Designing a minibinder against Cmr5

The target is the CRISPR type III-B/RAMP module-associated protein Cmr5 from Desulfovibrionaceae.

Target sequence: MESRDNTLSKRAFDFINEHKATYSETEKEKAKKKEKAADIRTELEGLPAKIKINGLSQTLIFLLEKSKTDNSGNEQNDRYLIGKELVEYLASTQKKLQKSQTGKQLTDYPEEAYKICSNNLRHATAEAVAYTAWLKRMAKAIIPKKETGKAKNEVSDEN

Starting binder sequence: QSDQEEQISSLINLVEYFVNHGALGKFSPEFRQEILKQFPRFLRDSDDEDERERIRRLIRALREA

Co-folded model of the target and the binder:
């Protein structure tokens, strides 16, 4: 049996690795993947603090409210992907909810979010902070910062 | 106490979000009935009239779903 930290770090790595910018055949598709990965990193960098400051339920509402999918299931934004992953992780940490498979669509999360908060909010919040800290750490290690590599004349306005 | 108040507030906020976005139909009928058992207690225990009105609206929405 693996330690809890090994399990969390592997889960976080798998999630980030799936959504990092990688090889693409076209420059247009490569740029799109890079922007999406950068958005995921940006959201995760603030996520542990958002949970600590605003609480778990407000953070889940934020992710659900700002999420996007099109009607054909194409293109899901960073907040949808992160919110889905967080809810699925939290459900997996509670024995009462482990038989309840999280759905593949955003609309399946309302019941799971309620159950998570109703079962043990303090525990769920601590688990969320712990896991999002791993997600943040992995995102910073694997996804390049969005900051420009174009240092020609843009660097001076950062000073 | 404060943990209980935070939990109750969290549950009210979640249900309110789902009502406002038309997502109550995603709760099973059985689960909606479980919420309907919990929310009247939240109403009785609330001292904040604005919160009490929110809870009443949510109970009505749950019953009509």
């Amino acid at each position: 049996m693996e330690s809890r930290d090994n399990t969390l770090s592997k889960r976080a790595f798998d999630f980030i690795n799936e959504h990092k910018a990688t090889y693409s055949e076209t420059e247009k598709e490569k740029a799109k993947k890079k922007e999406k990965a950068a958005d995921i990193r940006t959201e995760l960098e603030g996520l542990p603090a958002k949970i600590k400051i605003n609480g778990l339920s407000q953070t889940l509402i934020f992710l659900l409210e700002k999420s996007k999918t099109d009607n054909s299931g194409n293109e899901q934004n960073d907040r949808y992907l992160i919110g889905k992953e967080l809810v699925e992780y939290l459900a997996s940490t509670q024995k009462k909810l482990q038989k309840s498979q999280t759905g593949k669509q955003l609309t399946d999360y309302p019941e799971e979010a309620y159950k998570i908060c109703s079962n043990n909010l303090r525990h769920a919040t601590a688990e969320a902070v712990a896991y999002t800290a791993w997600l943040k750490r992995m995102a910073k290690a694997i996804i390049p910062k969005k900051e420009t590599g174009k240092a020609k004349n843009e660097v001076s306005d950062e000073n | 106490q404060s943990d209980q108040e935070e939990q109750i507030s969290s549950l009210i906020n979640l249900v309110e979000y789902f009502v406002n976005h038309g997502a109550l139909g995603k709760f099973s009928p059985e689960f909606r009935q479980e919420i309907l058992k919990q929310f009247p207690r939240f109403l009785r225990d609330s001292d904040d009239e604005d919160e009490r009105e929110r809870i009443r609206r949510l109970i009505r929405a749950l019953r009509e779903a």

None of these binders has been made or assayed, and every structure and outcome is a computed prediction.

1. How does the starting binder, our initial incumbent, respond to S10L, Y17L and K26T? In its first helix, S10 hydrogen-bonds to target S57 and Y17 lies against target I61, L64 and E65; loop residue K26 touches target T107. The mutant underperforms badly in silico and has no reliable pose. Losing a hydrogen bond while crowding position 10 may contribute, but the substitutions cannot be judged separately.

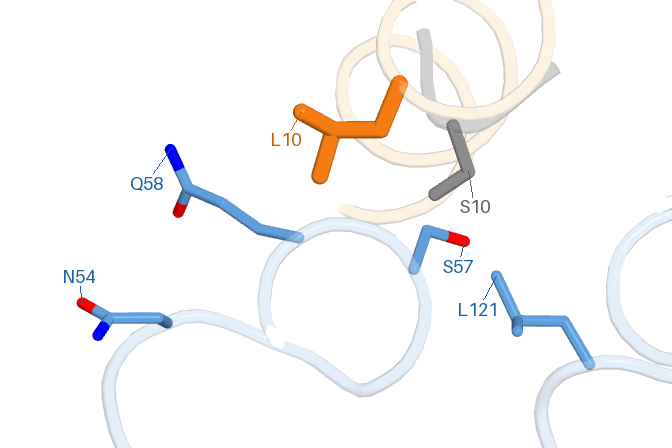
S10L near target S57, Q58 and L121, with the old side chain gray, the new one orange and target residues blue. Each close-up shows one of several predicted models, with close polar atoms joined by dashes; the text counts only contacts that most of the models share.

2. What follows from K26N and I35M? K26 rests on target T107, and I35, in the second helix, on target Y114. In silico, the mutant underperforms the incumbent by a wide margin. Its placement is uncertain; perhaps asparagine lacks lysine's reach, or flexible methionine supports the tyrosine less well.

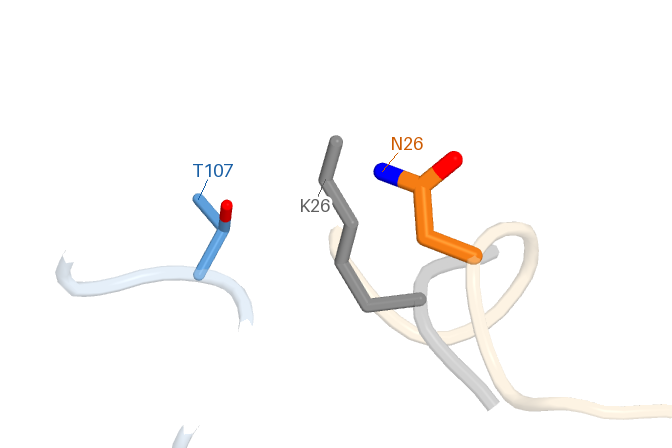
K26N, overlaid on the incumbent's pose, beside target T107.

3. What about F27M with I35L? The loop's F27 covers target P110 and E111, while I35 meets target Y114. The mutant performs on a par with the incumbent in silico and is not kept. M27 only grazes target E111, but L35 preserves the tyrosine contact. Binder F31 loses target K115 and binder Y17 gains a hydrogen bond to the backbone of target E65, so gains and losses may cancel.

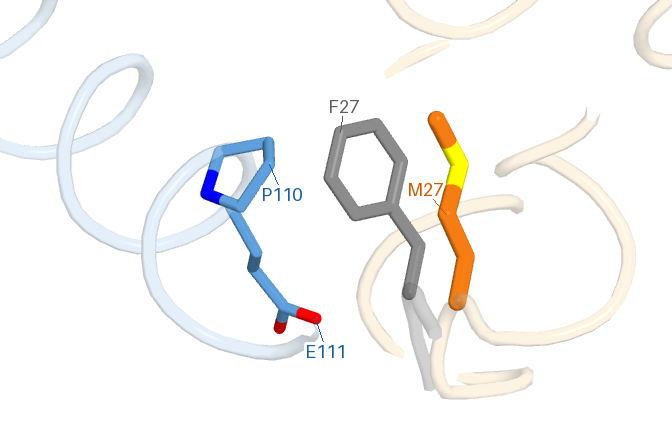
F27M with target P110 and E111.

4. How does a mutant carrying D3N, S10M, F31Y and F39D fare? D3 forms a salt bridge with target R122, and S10 bonds to target S57. In the second helix, F31 touches target E111, Y114 and K115, and F39 touches target Y114. It heavily underperforms in silico, with no trustworthy pose. Removing an ion pair and putting a carboxylate beside an aromatic ring are both plausible costs.

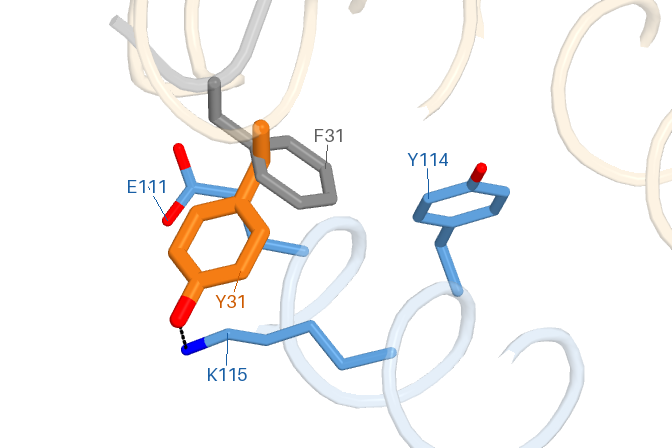
F31Y among target E111, Y114 and K115.

5. What do two tyrosines, L11Y and K26Y, do? First-helix L11 sits against target Y114, C117 and S118, and K26 against target T107. The result underperforms severely in silico. No dependable pose emerges, possibly because a ring at position 11 is too bulky to fit between the helices.

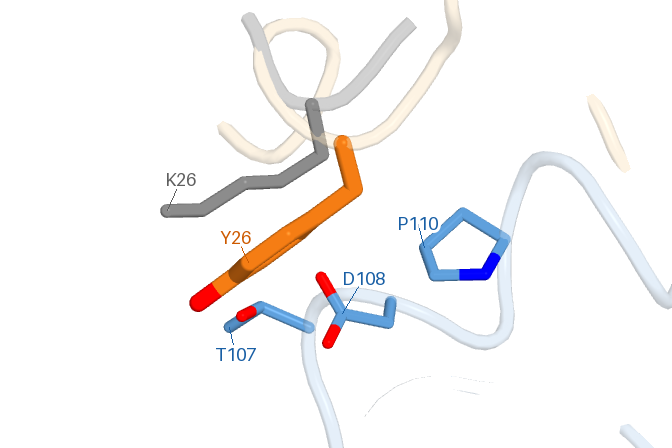
K26Y, superimposed on the incumbent's pose, near target T107, D108 and P110.

6. Where do L14D, F18D and I35F lead? In the first helix, L14 contacts target S57, I61, A113 and C117, and F18 contacts target L64 and P110; I35 meets target Y114. This mutant underperforms by far in silico and cannot be placed with confidence. Two carboxylates facing a largely nonpolar surface would probably shed water without finding compensating partners.

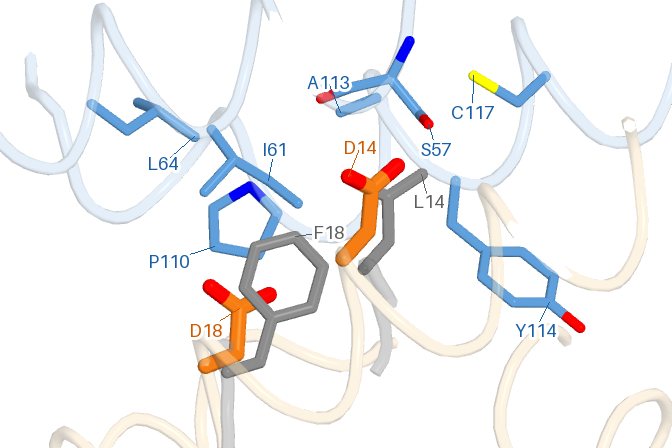
L14D and F18D, laid over the incumbent's pose, with target I61, L64, P110 and A113.

7. What happens with L14F, H21R and I35V? L14 lies among target S57, I61, A113 and C117, I35 touches target Y114, and H21, late in the first helix, has no lasting partner. The mutant outperforms the incumbent in silico and replaces it, carrying all three substitutions forward. F14 packs against target I61, A113 and Y114, R21 brushes target E65, and V35 retains target Y114. Binder Q38 gains a hydrogen bond to target S118, while binder S10 loses its bond and binder F39 its packing. The larger ring at 14 may fill the nonpolar patch better, though it is not tested alone.

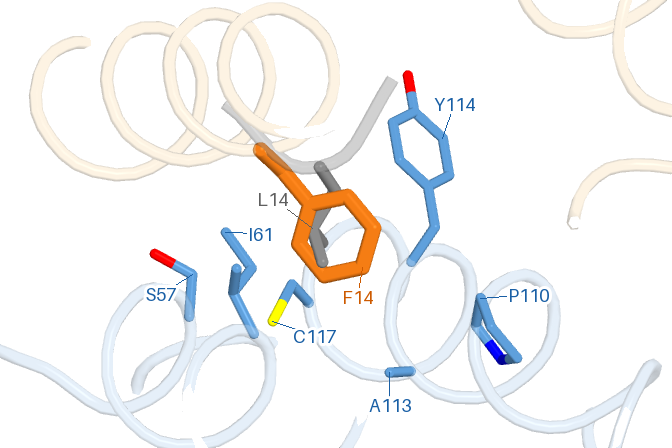
L14F amid target S57, I61, A113, Y114 and C117.

8. What is the effect of S10A and P40S? S10 now only skims target S57 and L121, and second-helix P40 makes no steady contact. In silico the mutant underperforms greatly. Neither new residue holds on to the target, and binder Q7 loses its hydrogen bond to the backbone of target C117. These small contact changes hardly explain so large a drop.

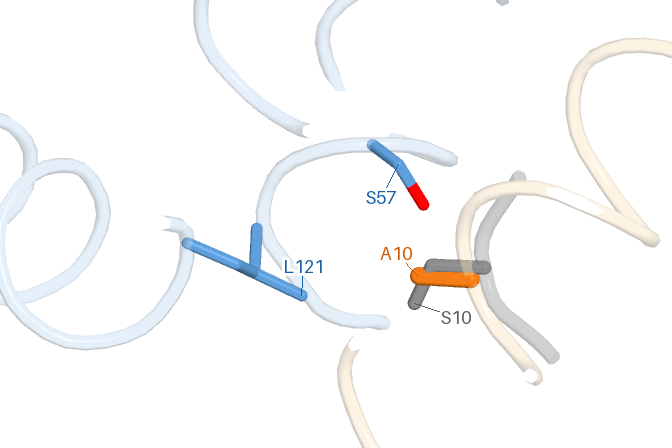
S10A beside target S57 and L121.

9. What comes of adding hydroxyls through F18Y and F27Y? Both phenylalanines lean on target P110. The mutant underperforms sharply in silico. Y18 stays on the proline and Y27 moves to target E111, while binder S10 regains its hydrogen bond and binder F14 adds target S57 and L60. The contacts do not account for the loss, though partly burying hydroxyls could be costly.

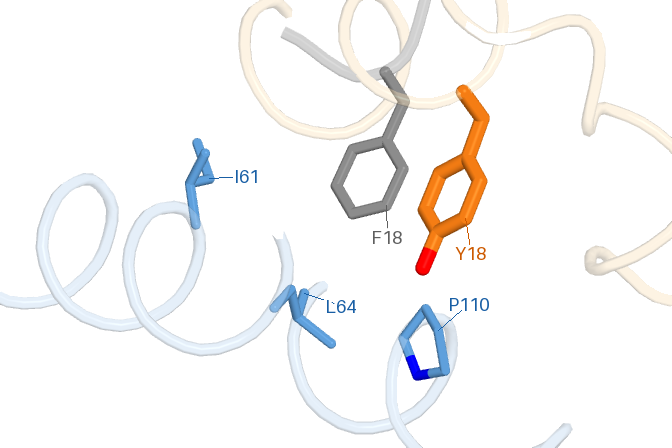
F18Y near target I61, L64 and P110.

10. How do N13I, R21G, F31L and F39Y act together? First-helix N13 lightly touches target Q58 and I61, as R21 does target E65 and F39 target Y114; F31 lies on target E111, Y114 and K115. The combination falls far short, underperforming in silico with no credible pose. Glycine may loosen the helix, and leucine offers less surface than the ring it replaces.

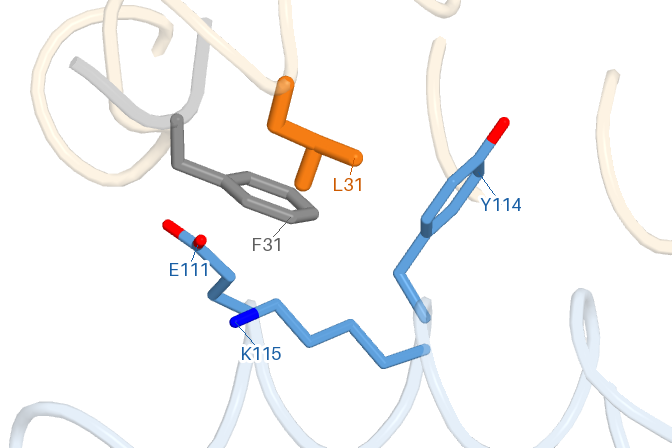
F31L with target E111, Y114 and K115.

11. And the pair R21M and F31Y? R21 just reaches target E65, and F31 spans target E111, Y114 and K115. The mutant underperforms in silico. Y31 keeps all three partners, but M21 has none, despite gains elsewhere between binder S10 and target S57 and between binder F27 and target Y114. Losing the positive charge near the glutamate, or adding a hydroxyl at 31, may be responsible.

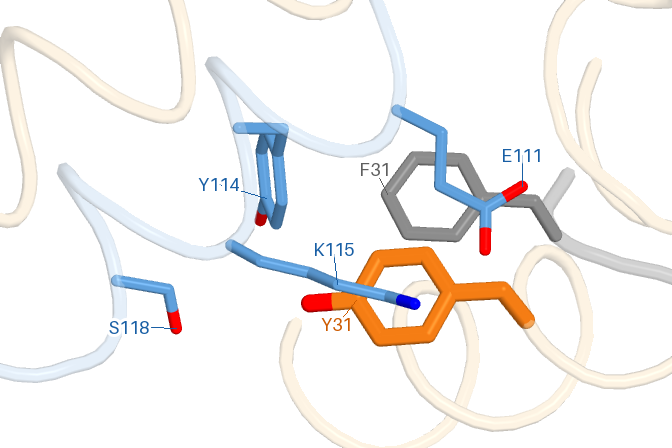
F31Y next to target E111, Y114, K115 and S118.

12. What do Q7A and S28N bring? First-helix Q7 hydrogen-bonds to the backbone of target C117 and S118 and touches target L121. The loop's S28 bonds to target E111 through both backbone and side chain. In silico this mutant underperforms drastically, and its pose is unresolved. Alanine cannot make glutamine's side-chain bonds, and asparagine may not match serine's geometry.

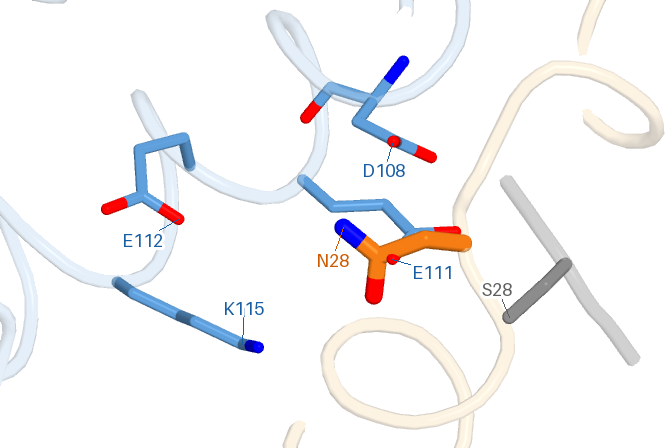
S28N, set onto the incumbent's pose, near target D108, E111, E112 and K115.

13. How does the incumbent compare with a D3Q, L11F, F27L mutant? D3 pairs with target R122, L11 meets target Y114, C117 and S118, and F27 rests on target P110. The mutant underperforms it by a long way in silico, without a convincing pose. A ring at position 11 again accompanies a large loss, consistent with crowding, although the other substitutions could contribute.

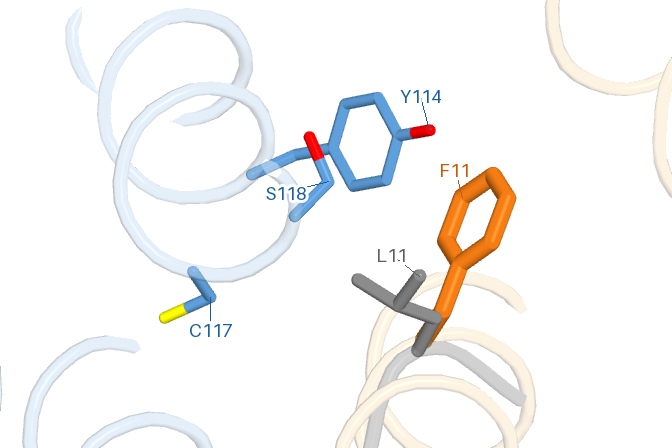
L11F against target Y114, C117 and S118.

14. What results from S10A, L11A, Y17L and F18M, all in the first helix? S10 skims target S57 and L121, and L11 contacts target Y114, C117 and S118. Y17 touches target I61 and hydrogen-bonds to target E65, and F18 meets target P110. Outperforming in silico, this mutant becomes the incumbent with all four substitutions. On the target, A10 now packs against L121, A11 against Y114, L17 against S57, Q58 and I61, and M18 against I61. Binder Q7 trades its backbone bonds for one to target N119, and binder D3 loses its salt bridge. Smaller side chains may let the helix settle differently. S10A and Y17L both appeared in losing mutants, so their value may depend on their neighbors.

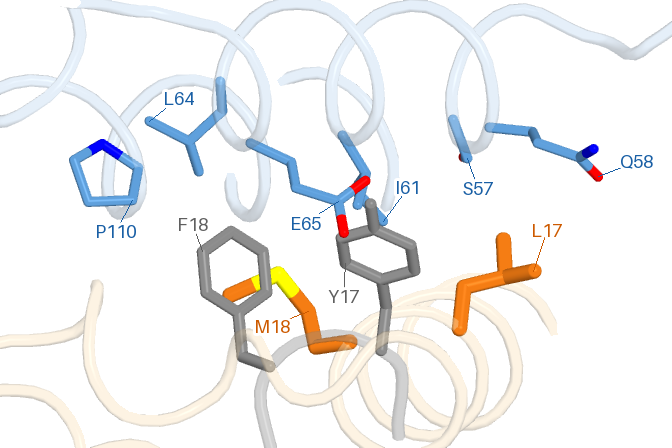
Y17L and F18M with target S57, Q58, I61, L64, E65 and P110.

15. What do A23M and K26R do in the loop? A23 has no stable partner, and K26 now lies against target L64 and P110. The mutant outperforms the incumbent in silico, and both substitutions are adopted. M23 reaches target I61, L64 and E65, while R26 keeps target P110 and hydrogen-bonds to the backbone of target L64. Methionine probably extends the nonpolar contact, and arginine combines a long stem with a bond-donating tip.

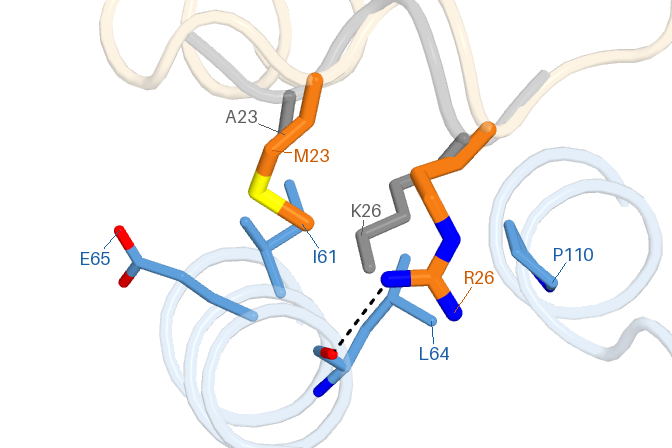
K26R and A23M beside target I61, L64, E65 and P110.

16. How do M18W, M23N, F27I and S28Y turn out? M18 touches target I61, and M23 target I61, L64 and E65. F27 covers target P110, E111 and Y114, and S28 bonds to target E111. The mutant underperforms steeply in silico and has no assured pose. Bulky rings at 18 and 28 may clash, while shorter residues at 23 and 27 may give up packing.

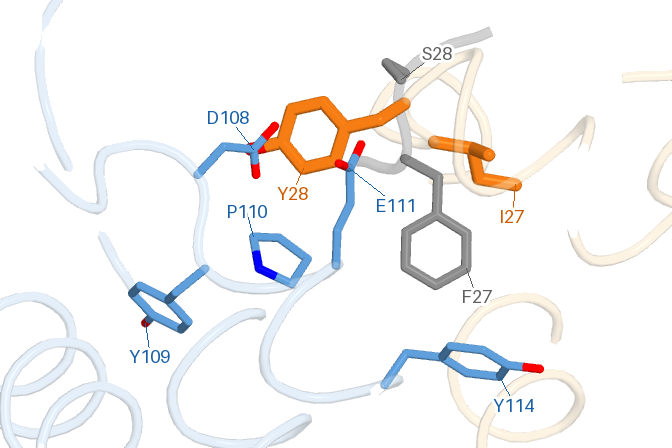
S28Y and F27I, overlaid on the incumbent's pose, near target P110, E111 and Y114.

17. What follows V15K, L17Q, F27M and S28D? First-helix V15 meets target Y114, and L17 target S57, Q58 and I61. F27 lies across target P110, E111 and Y114, and S28 bonds to target E111. In silico, the mutant underperforms very substantially, leaving its placement in doubt. Polar groups replace nonpolar contacts, and aspartate would likely repel the glutamate. F27M, tolerated in mutant 3, is a less obvious suspect.

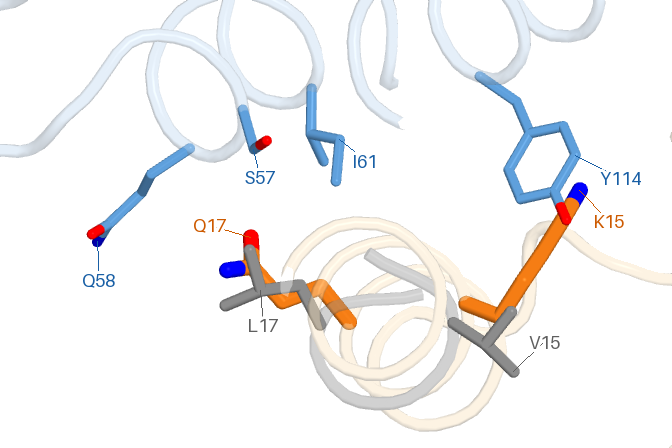
L17Q and V15K with target S57, Q58, I61 and Y114.

18. What of M18F with F39W? M18 rests on target I61, and F39 scarcely reaches target Y114. The incumbent stays, as the mutant underperforms in silico. F18 contacts target I61, L64 and P110, and W39 hydrogen-bonds to target Y114, but binder F14 loses target S57. The rings may nudge the helix out of place; extra contacts need not mean a better fit.

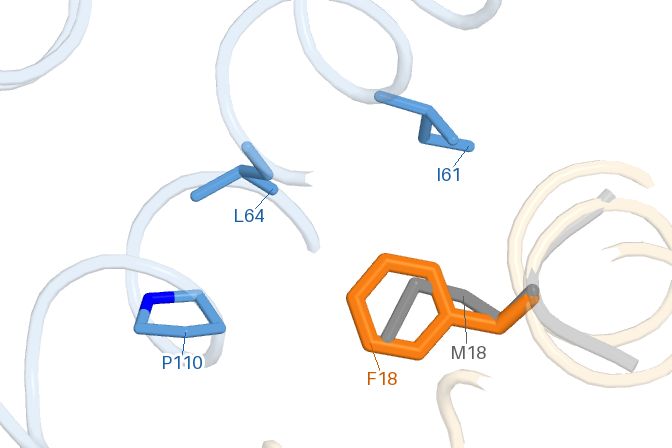
M18F among target I61, L64 and P110.

19. How does the binder take A10L, R21Y, F27I and V35H? A10 touches target L121, and R21 now forms a salt bridge with target E65. F27 covers target P110, E111 and Y114, and V35 also meets that tyrosine. The mutant underperforms massively in silico, with no reliable pose. Tyrosine cannot keep the salt bridge, and position 10 may be cramped, since every mutant with leucine or methionine there does poorly.

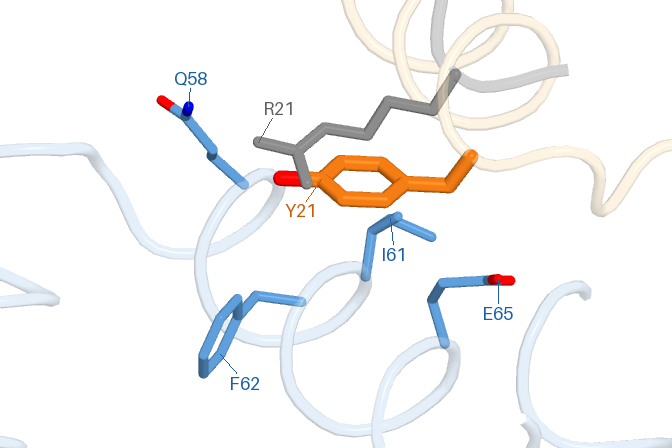
R21Y near target Q58, I61, F62 and E65.

The best design is mutant 15, which accumulates the substitutions of mutants 7, 14 and 15. It far outperforms the starting binder in silico, and its interface is predicted with confidence.

Final binder sequence: QSDQEEQISAAINFVELMVNRGMLGRFSPEFRQEVLKQFPRFLRDSDDEDERERIRRLIRALREA

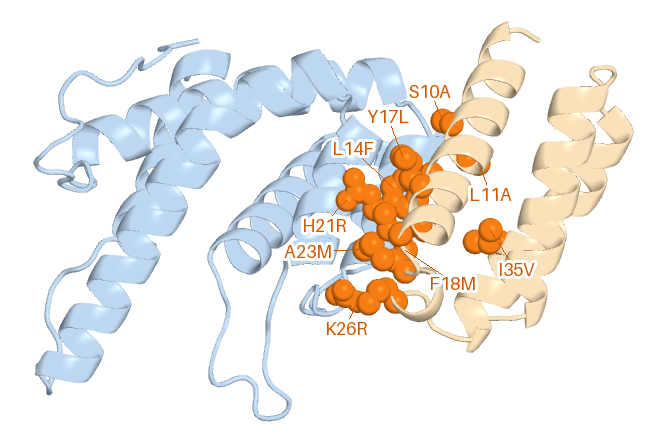
The final complex, with the target pale blue, the binder pale orange and side chains that differ from the start as orange spheres.

The predictions favor nonpolar cover over target I61 and Y114. Binder F14 spans both, with L17, M18 and M23 around the isoleucine and A11, V15, F27, F31 and V35 around the tyrosine. Small residues appear to suit binder positions 10 and 11, at least alongside L17 and M18. The favored polar contacts pair binder E6 with target R122, binder R21 with target E65, binder S28 with target E111 and binder Q38 with target Y114, while binder Q7 and R26 bond to the target backbone.

The predictions disfavor bulk at binder positions 10 and 11, charges at 14, 15 and 18, larger rings at 18, and replacement of S28 or F31. Because every mutant combines substitutions, these preferences remain inferences.